# Shaping a minibinder against a glyoxalase-family protein

The target was a glyoxalase/fosfomycin resistance/dioxygenase domain-containing protein from Bacillota: MKVERLDRLCIGVPDLEEGKAMFGRTMGLEFEFSGEATMPDGKKVKLAISNQGIELLEIPGKEIHFRSFHFKVDGIEKAAEEVRASGINIISEFKVGNMEEKVMDLFGLRAILIDYPGNDPAKAARGEE

The starting design was an 84-residue minibinder: NELVKKREKLVKEIDKFEKSAKKSGKSGEEKEKEELLLMMLRMLEKVFEKLVKNGGPENPLAQKFMKIILKVMEYLLKKAKKIQ

Computed backbone of the complex, before any changes:
């Protein structure tokens, strides 16, 4: 399997705007994308993406917590085949803008294979090339 | 196993950072930054632990992700040392 990099860490936060402000003042992060995504169950969730490697997902009622790692791959269908051949389940699939994403149960961890053109995840989330 | 030994060294550094942060007496945004960095480092420690326990220290796929996690831990520890 060819993992190009850890594209970002996804952290759940109770309030997206407060989460963005906290990471901004403490770590100097900019969030070049803010928007909504439709989850596989049809629910809409608010998220923000920093090109510095952090994604925030709004989960009302829950304190800040780890959610997932996002690993950028070249050729997500081939990467998924290799992951399955290693005995790892792909448990769901979705898109955010131009980003194709497949969720794997990586030894009990939520890890997401992600494929999009270029190296600018906020741009990809906006559907831009 | 070299990845497990490297993890042990980084965990000792995380423990040092935690002890220093508890003694620092910082407040406001500086305190919040210390708490966030420590939280992220402990999350990565747990991720590595799961890769070893459930994947195995010699599993090639688990090792690929272990290497990535260690690089992120090293990066965050460098940031943590700058605020001490």

The site was largely hydrophobic. Binder helix 2 ran from target Arg25 and Thr26, across Phe66 and Phe69, to the target loop bearing Phe107. Beyond a connecting loop, binder helix 3 lay against target Met1, Val3, Leu6 and Phe71. All structures and outcomes here were computed predictions about the interface, not measurements.

Each trial made substitutions in the best design so far, and only improvements were carried forward.

## The connecting loop and its flanking helices

Trial 1 changed Gly56 to Ala, giving a binder predicted to be far stronger than the starting design. Glycine had made no lasting contact, whereas alanine rested against target Phe107, and binder Asn59 gained a hydrogen bond to the backbone of target Ser86. The added methyl group may have both covered the ring and steadied the loop. Ala56 was kept.

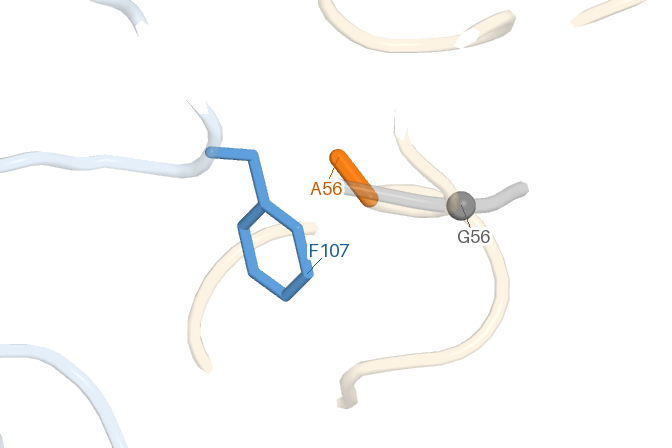
Gly56 to Ala beside target Phe107, with the old binder laid onto the new pose, the old residue gray, the new orange and the target blue. Each close-up shows one of several predicted models, with close polar atoms joined by dashes; the discussion ignores those that don't recur across predictions.

Trial 2 combined Ala56 to Pro with Phe65 to Leu, and in silico looked like a large downgrade. Proline lost the contact with target Phe107. Phe65 had nestled among target Met1, Val3, Phe71, Met104, Leu106 and Leu113, but the smaller leucine reached only Phe71 and Leu106. Either loss could have been responsible.

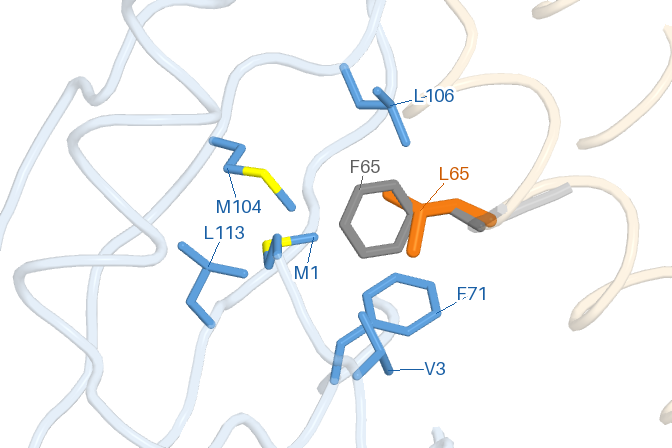
Phe65 to Leu among target Met1, Val3, Phe71, Met104, Leu106 and Leu113.

Trial 3 changed Leu61 to Glu, and the modelled interface was far less stable. Leucine had touched target Met1, Val83 and Ser86. Glutamate kept only Ser86 and brought a negative charge near target Glu82, probably trading hydrophobic contact for repulsion.

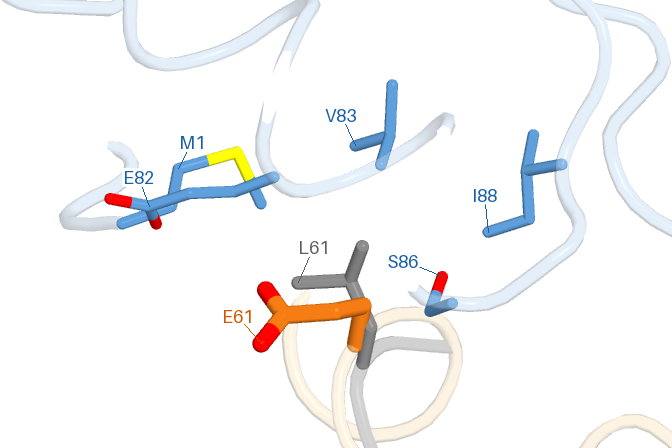
Leu61 to Glu near target Met1, Glu82, Val83 and Ser86.

Trial 4 paired Leu36 to Val with Leu44 to Ile, a form predicted to perform better than the best design so far. Position 36 shifted from target Phe23 and Met27 to Met22 and Thr26, while position 44 stayed on target Phe69. Binder Glu29 and Glu32 lost some packing, so the contacts did not readily explain the gain. Both substitutions were kept.

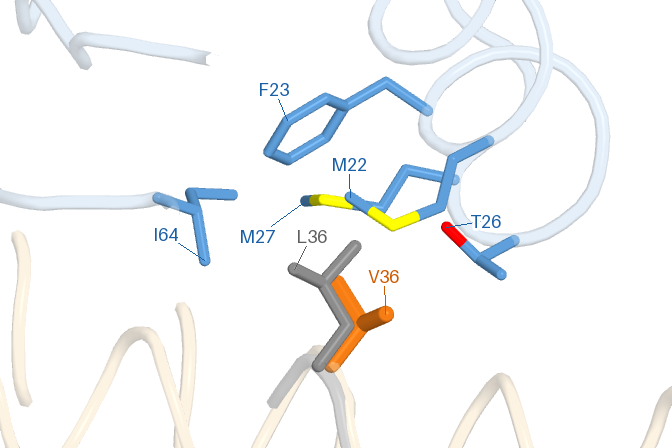
Leu36 to Val beside target Met22, Phe23, Thr26 and Met27.

Trial 5 carried Ala56 to Trp and Phe65 to Met, and binding was expected to be far weaker. Despite its size, tryptophan made no settled contact with target Phe107. Methionine retained target Phe71, Met104 and Leu106 but lost Met1, Val3 and Leu113, suggesting that a flexible chain filled this pocket less well than a ring. Again, the two positions' effects could not be separated.

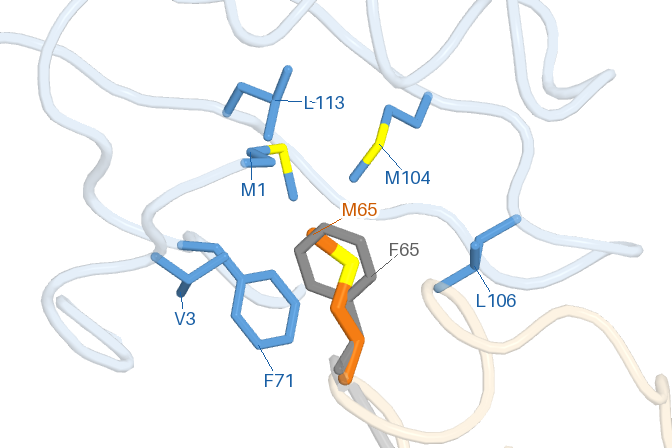
Phe65 to Met among target Met1, Val3, Phe71, Met104, Leu106 and Leu113.

Trial 6 combined Val47 to Ala, Leu61 to Val and Ile68 to His, and computationally looked like an upgrade. Ala47 kept valine's neighbours, target Phe66, Phe69 and Leu109, while Val61 held target Val83 and Ser86 but released Met1. His68 gave up target Leu6 and Phe71, touched Arg5 and hydrogen-bonded to the Val3 backbone, which an isoleucine side chain cannot do. Binder Lys64 also gained a salt bridge with target Glu82, and binder Met43 and Ile44 reached target Ile11 and Leu9, respectively. All three substitutions were kept, though none could be credited alone.

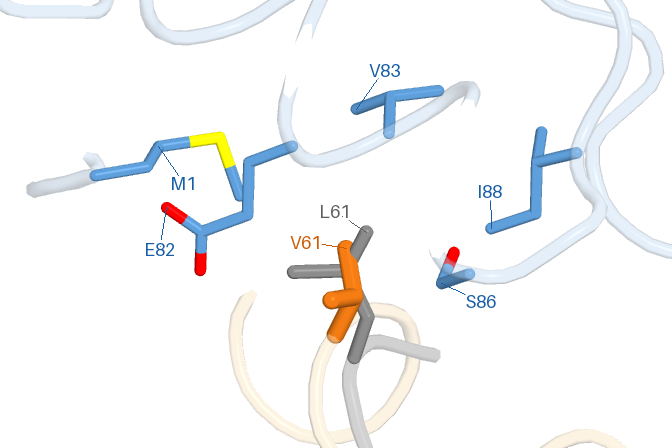
Leu61 to Val near target Met1, Glu82, Val83 and Ser86.

Trial 7 changed Ala62 to Leu, leaving the predicted interface about as stable as before. Leucine kept target Phe107 and added Ile88, but binder Lys50 lost its hydrogen bond and packing with target Gly108. Gains and losses may have cancelled.

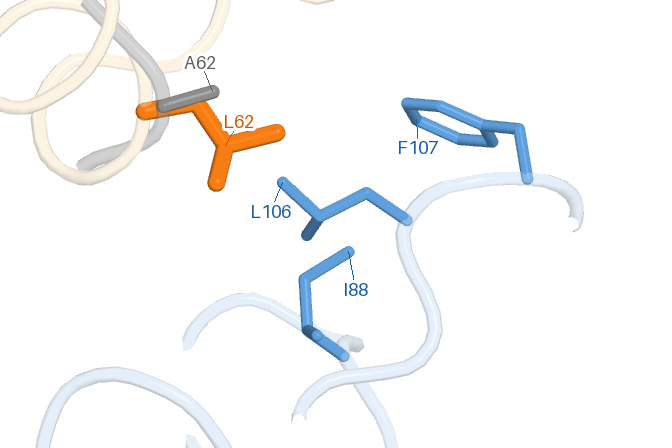
Ala62 to Leu beside target Ile88, Leu106 and Phe107.

## The edges of the interface

Trial 8 changed Glu29 to Lys, a form predicted to perform on a par with the best design so far. Glutamate had only grazed target Arg25, and lysine found no regular partner. The position was probably too peripheral for its charge to matter.

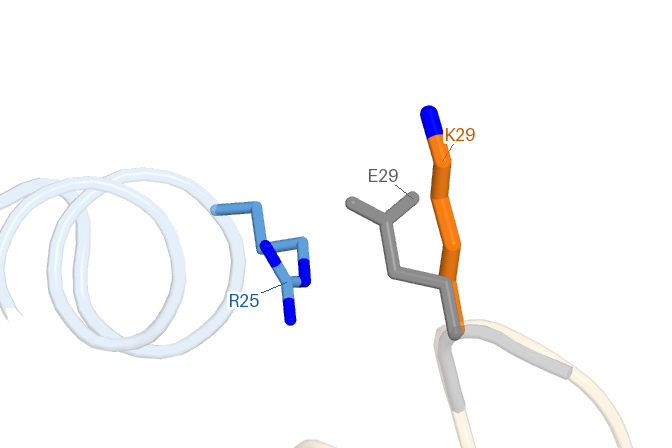
Glu29 to Lys near target Arg25.

Trial 9 carried Lys33 to Phe, with essentially no change in expected binding. The ring preserved lysine's contact with target Thr26 and added Met27. Extra hydrophobic surface at this edge apparently offered little.

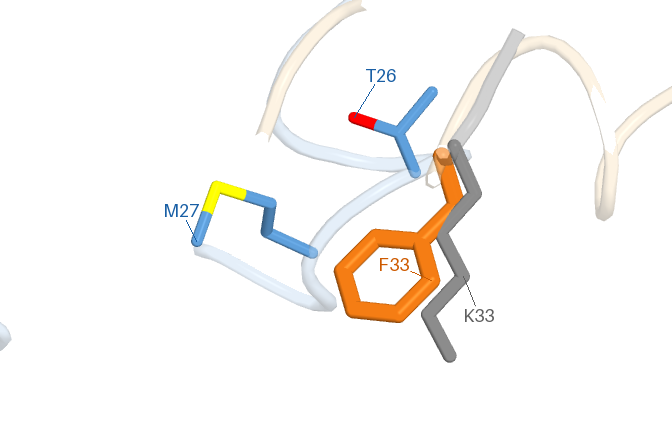
Lys33 to Phe beside target Thr26 and Met27.

Trial 10 tested Val72 to Ala, which looked neutral in silico. The shorter side chain scarcely reached target Leu6, against which valine had rested, and binder Ile69 lost Leu6 too. Close packing there appeared dispensable.

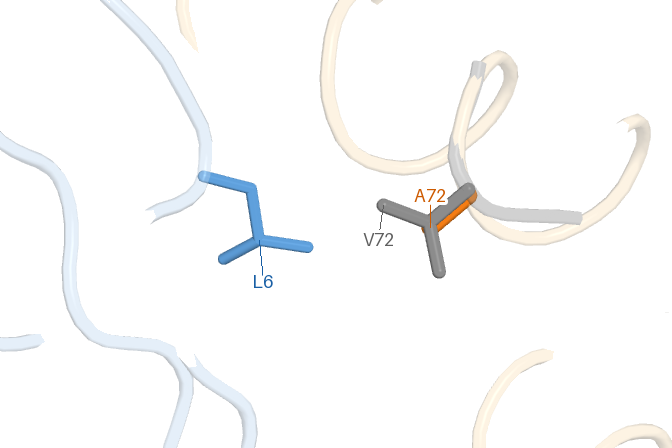
Val72 to Ala beside target Leu6.

Trial 11 paired Met39 to Leu with Asn59 to His, and modelled stability stayed about level. Leucine took over methionine's contact with target Ile64. Histidine preserved the hydrogen bond to the target Ser86 backbone and the contact with Phe107, adding packing against Ser86 and Ile88, while binder Val61 lost target Val83. Both replacements seemed to fill their predecessors' roles.

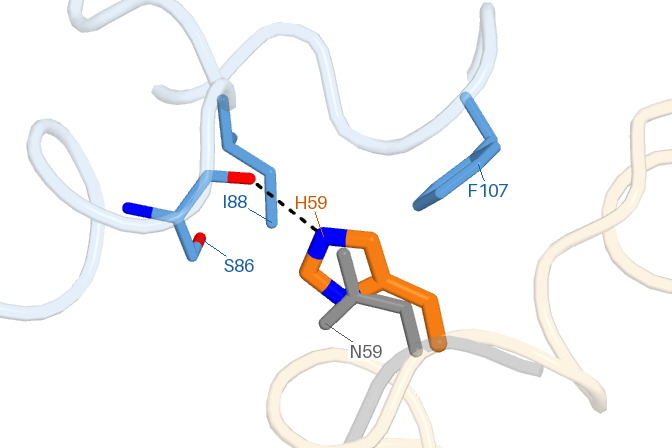
Asn59 to His among target Ser86, Ile88 and Phe107.

Trial 12 combined Lys33 to Met with Met39 to Ala, and predicted performance roughly matched the best design so far. Methionine lay against target Thr26 as lysine had, while alanine lost target Ile64. That contact from position 39 therefore seemed to contribute little.

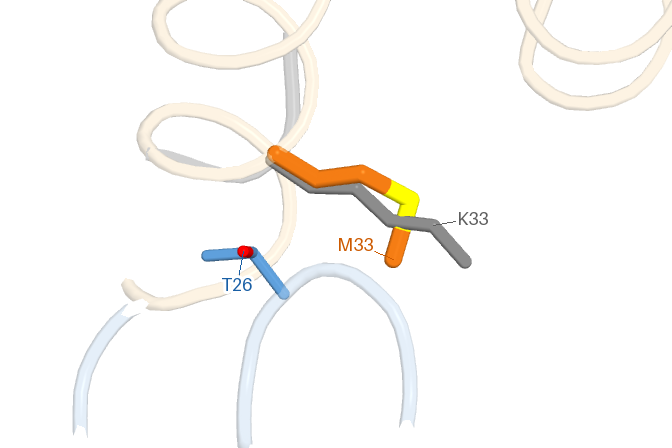
Lys33 to Met beside target Thr26.

## Around target Phe107 and along the helical faces

Trial 13 carried Asn54 to Trp, and the binder was predicted to be about equally strong. Tryptophan stayed against target Phe107 but lost asparagine's hydrogen bond to its backbone. The larger ring surface may have compensated.

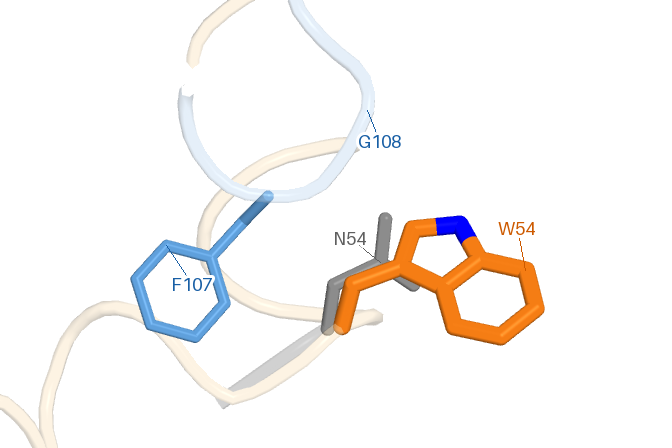
Asn54 to Trp beside target Phe107 and Gly108.

Trial 14 combined Gly55 to Trp, Ile69 to Thr and Val72 to Ile, and computationally looked like a downgrade. Where glycine had only brushed target Phe107, tryptophan met Ile88, Leu106 and Phe107. Ile72 stayed on target Leu6, but binder Thr69 kept only target Phe69, losing Leu6 and Phe71. A smaller, polar residue probably suited that hydrophobic patch poorly, although replacing the loop glycine could also have introduced strain.

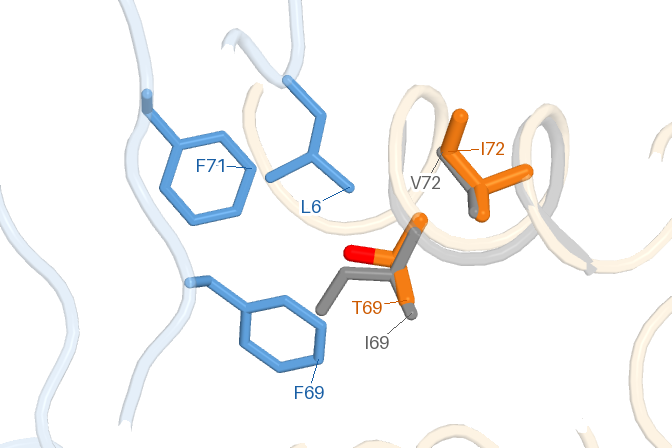
Ile69 to Thr and Val72 to Ile against target Leu6, Phe69 and Phe71.

Trial 15 paired Glu32 to Arg with Lys64 to Asn, and the computed interface was about as stable as before. The salt bridges to target Arg25 and Glu82 disappeared, as did the hydrogen bond to the target Met1 backbone. Asn64 instead touched target Val3, and binder Val36 and Leu37 reached target Met27. Either the charge pairs were worth little or the new packing offset their loss.

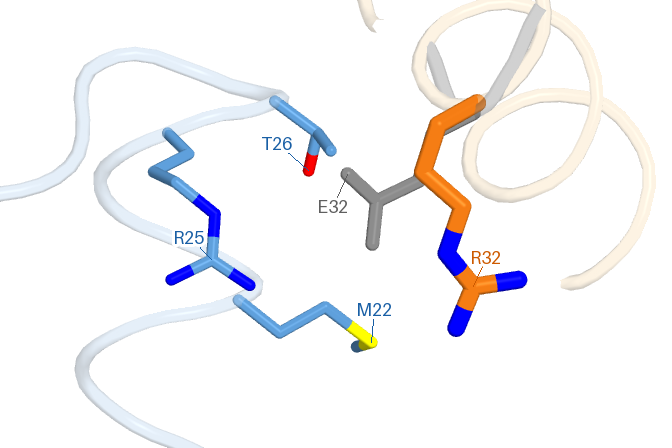
Glu32 to Arg near target Met22, Arg25 and Thr26.

Trial 16 combined Val36 to Lys, Val61 to Glu and His68 to Ile, a form predicted to perform worse than the best design so far. Lys36 lost target Phe23, and Ile68 regained target Leu6 and Phe71 at the expense of the Val3 hydrogen bond. Glu61 lost target Val83 and sat near Glu82, whose salt bridge with binder Lys64 vanished. The echo of trial 3 implicated glutamate without clearing the other substitutions.

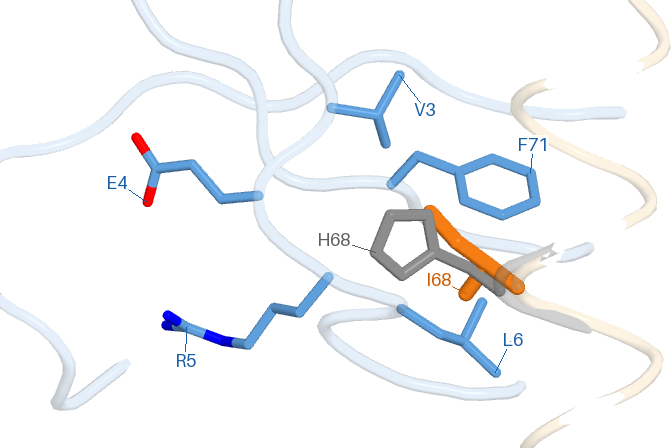
His68 to Ile among target Val3, Arg5, Leu6 and Phe71.

Trial 17 carried Glu29 to Gln, Ala47 to Asn and Val72 to Asn, with little difference in predicted binding. Gln29 remained at the fringe of target Arg25, Asn47 kept target Phe66, Phe69 and Leu109, and Asn72 kept target Leu6. The contacts did not explain why polar amides were tolerated beside these hydrophobic residues.

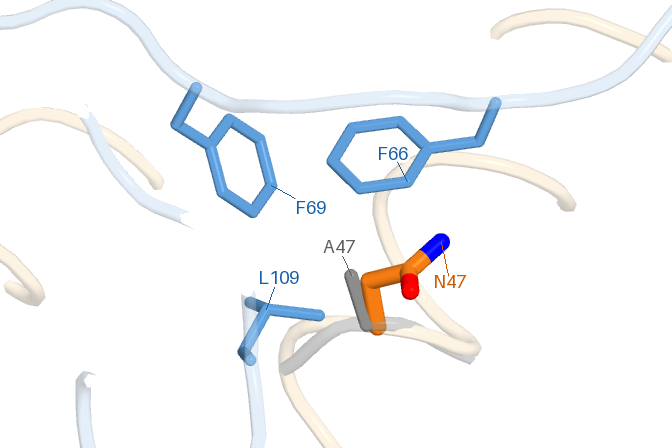
Ala47 to Asn among target Phe66, Phe69 and Leu109.

Trial 18 tested Ser20 to Glu, Lys50 to Arg and Pro57 to Leu, which together looked neutral in silico. Positions 20 and 57 had no persistent target partner before or after. Arginine lost lysine's hydrogen bond to the target Gly108 backbone and merely skimmed Gly108 and Leu109, suggesting that this bond was not essential.

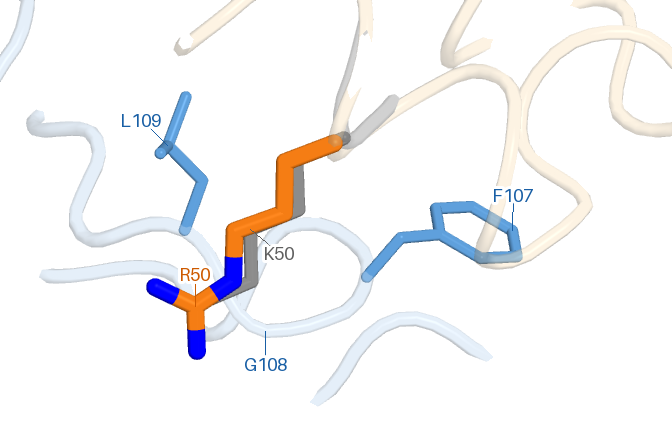
Lys50 to Arg near target Phe107, Gly108 and Leu109.

## The interface as a whole

The best design overall emerged from trial 6 and was predicted, with a confidently modelled interface, to be far better than the start. It carried Leu36 to Val, Leu44 to Ile, Val47 to Ala, Gly56 to Ala, Leu61 to Val and Ile68 to His.

Its sequence was: NELVKKREKLVKEIDKFEKSAKKSGKSGEEKEKEEVLLMMLRMIEKAFEKLVKNGAPENPVAQKFMKHILKVMEYLLKKAKKIQ

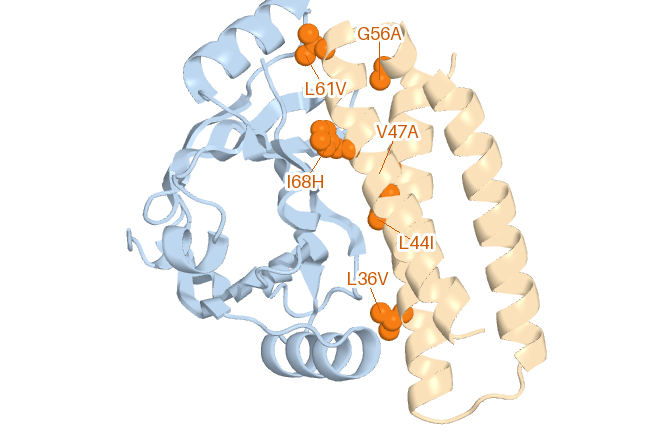
The final complex, with the target pale blue, the binder pale orange and side chains that differ from the start as orange spheres.

The predictions favored a hydrophobic core, with aromatic binder Phe65 in the pocket around target Phe71 and Met104, and aliphatic binder Ile69 beside it, although both were tested only in combinations. Binder Met40, Met43, Ile44 and Leu51 extended this nonpolar face along helix 2. The clearest single gain came from a small alanine at position 56, against target Phe107. The predictions also favored an uncharged aliphatic residue at 61 and, within grouped substitutions, Val36, Ala47 and a His68 able to hydrogen-bond to the target backbone.

They disfavored glutamate at 61 near target Glu82, and combinations that replaced Phe65 and Ala56 together or included threonine at 69. Binder positions 29, 32, 33, 39 and 72 tolerated variety, and extra bulk at 33, 54 or 62 brought no predicted benefit.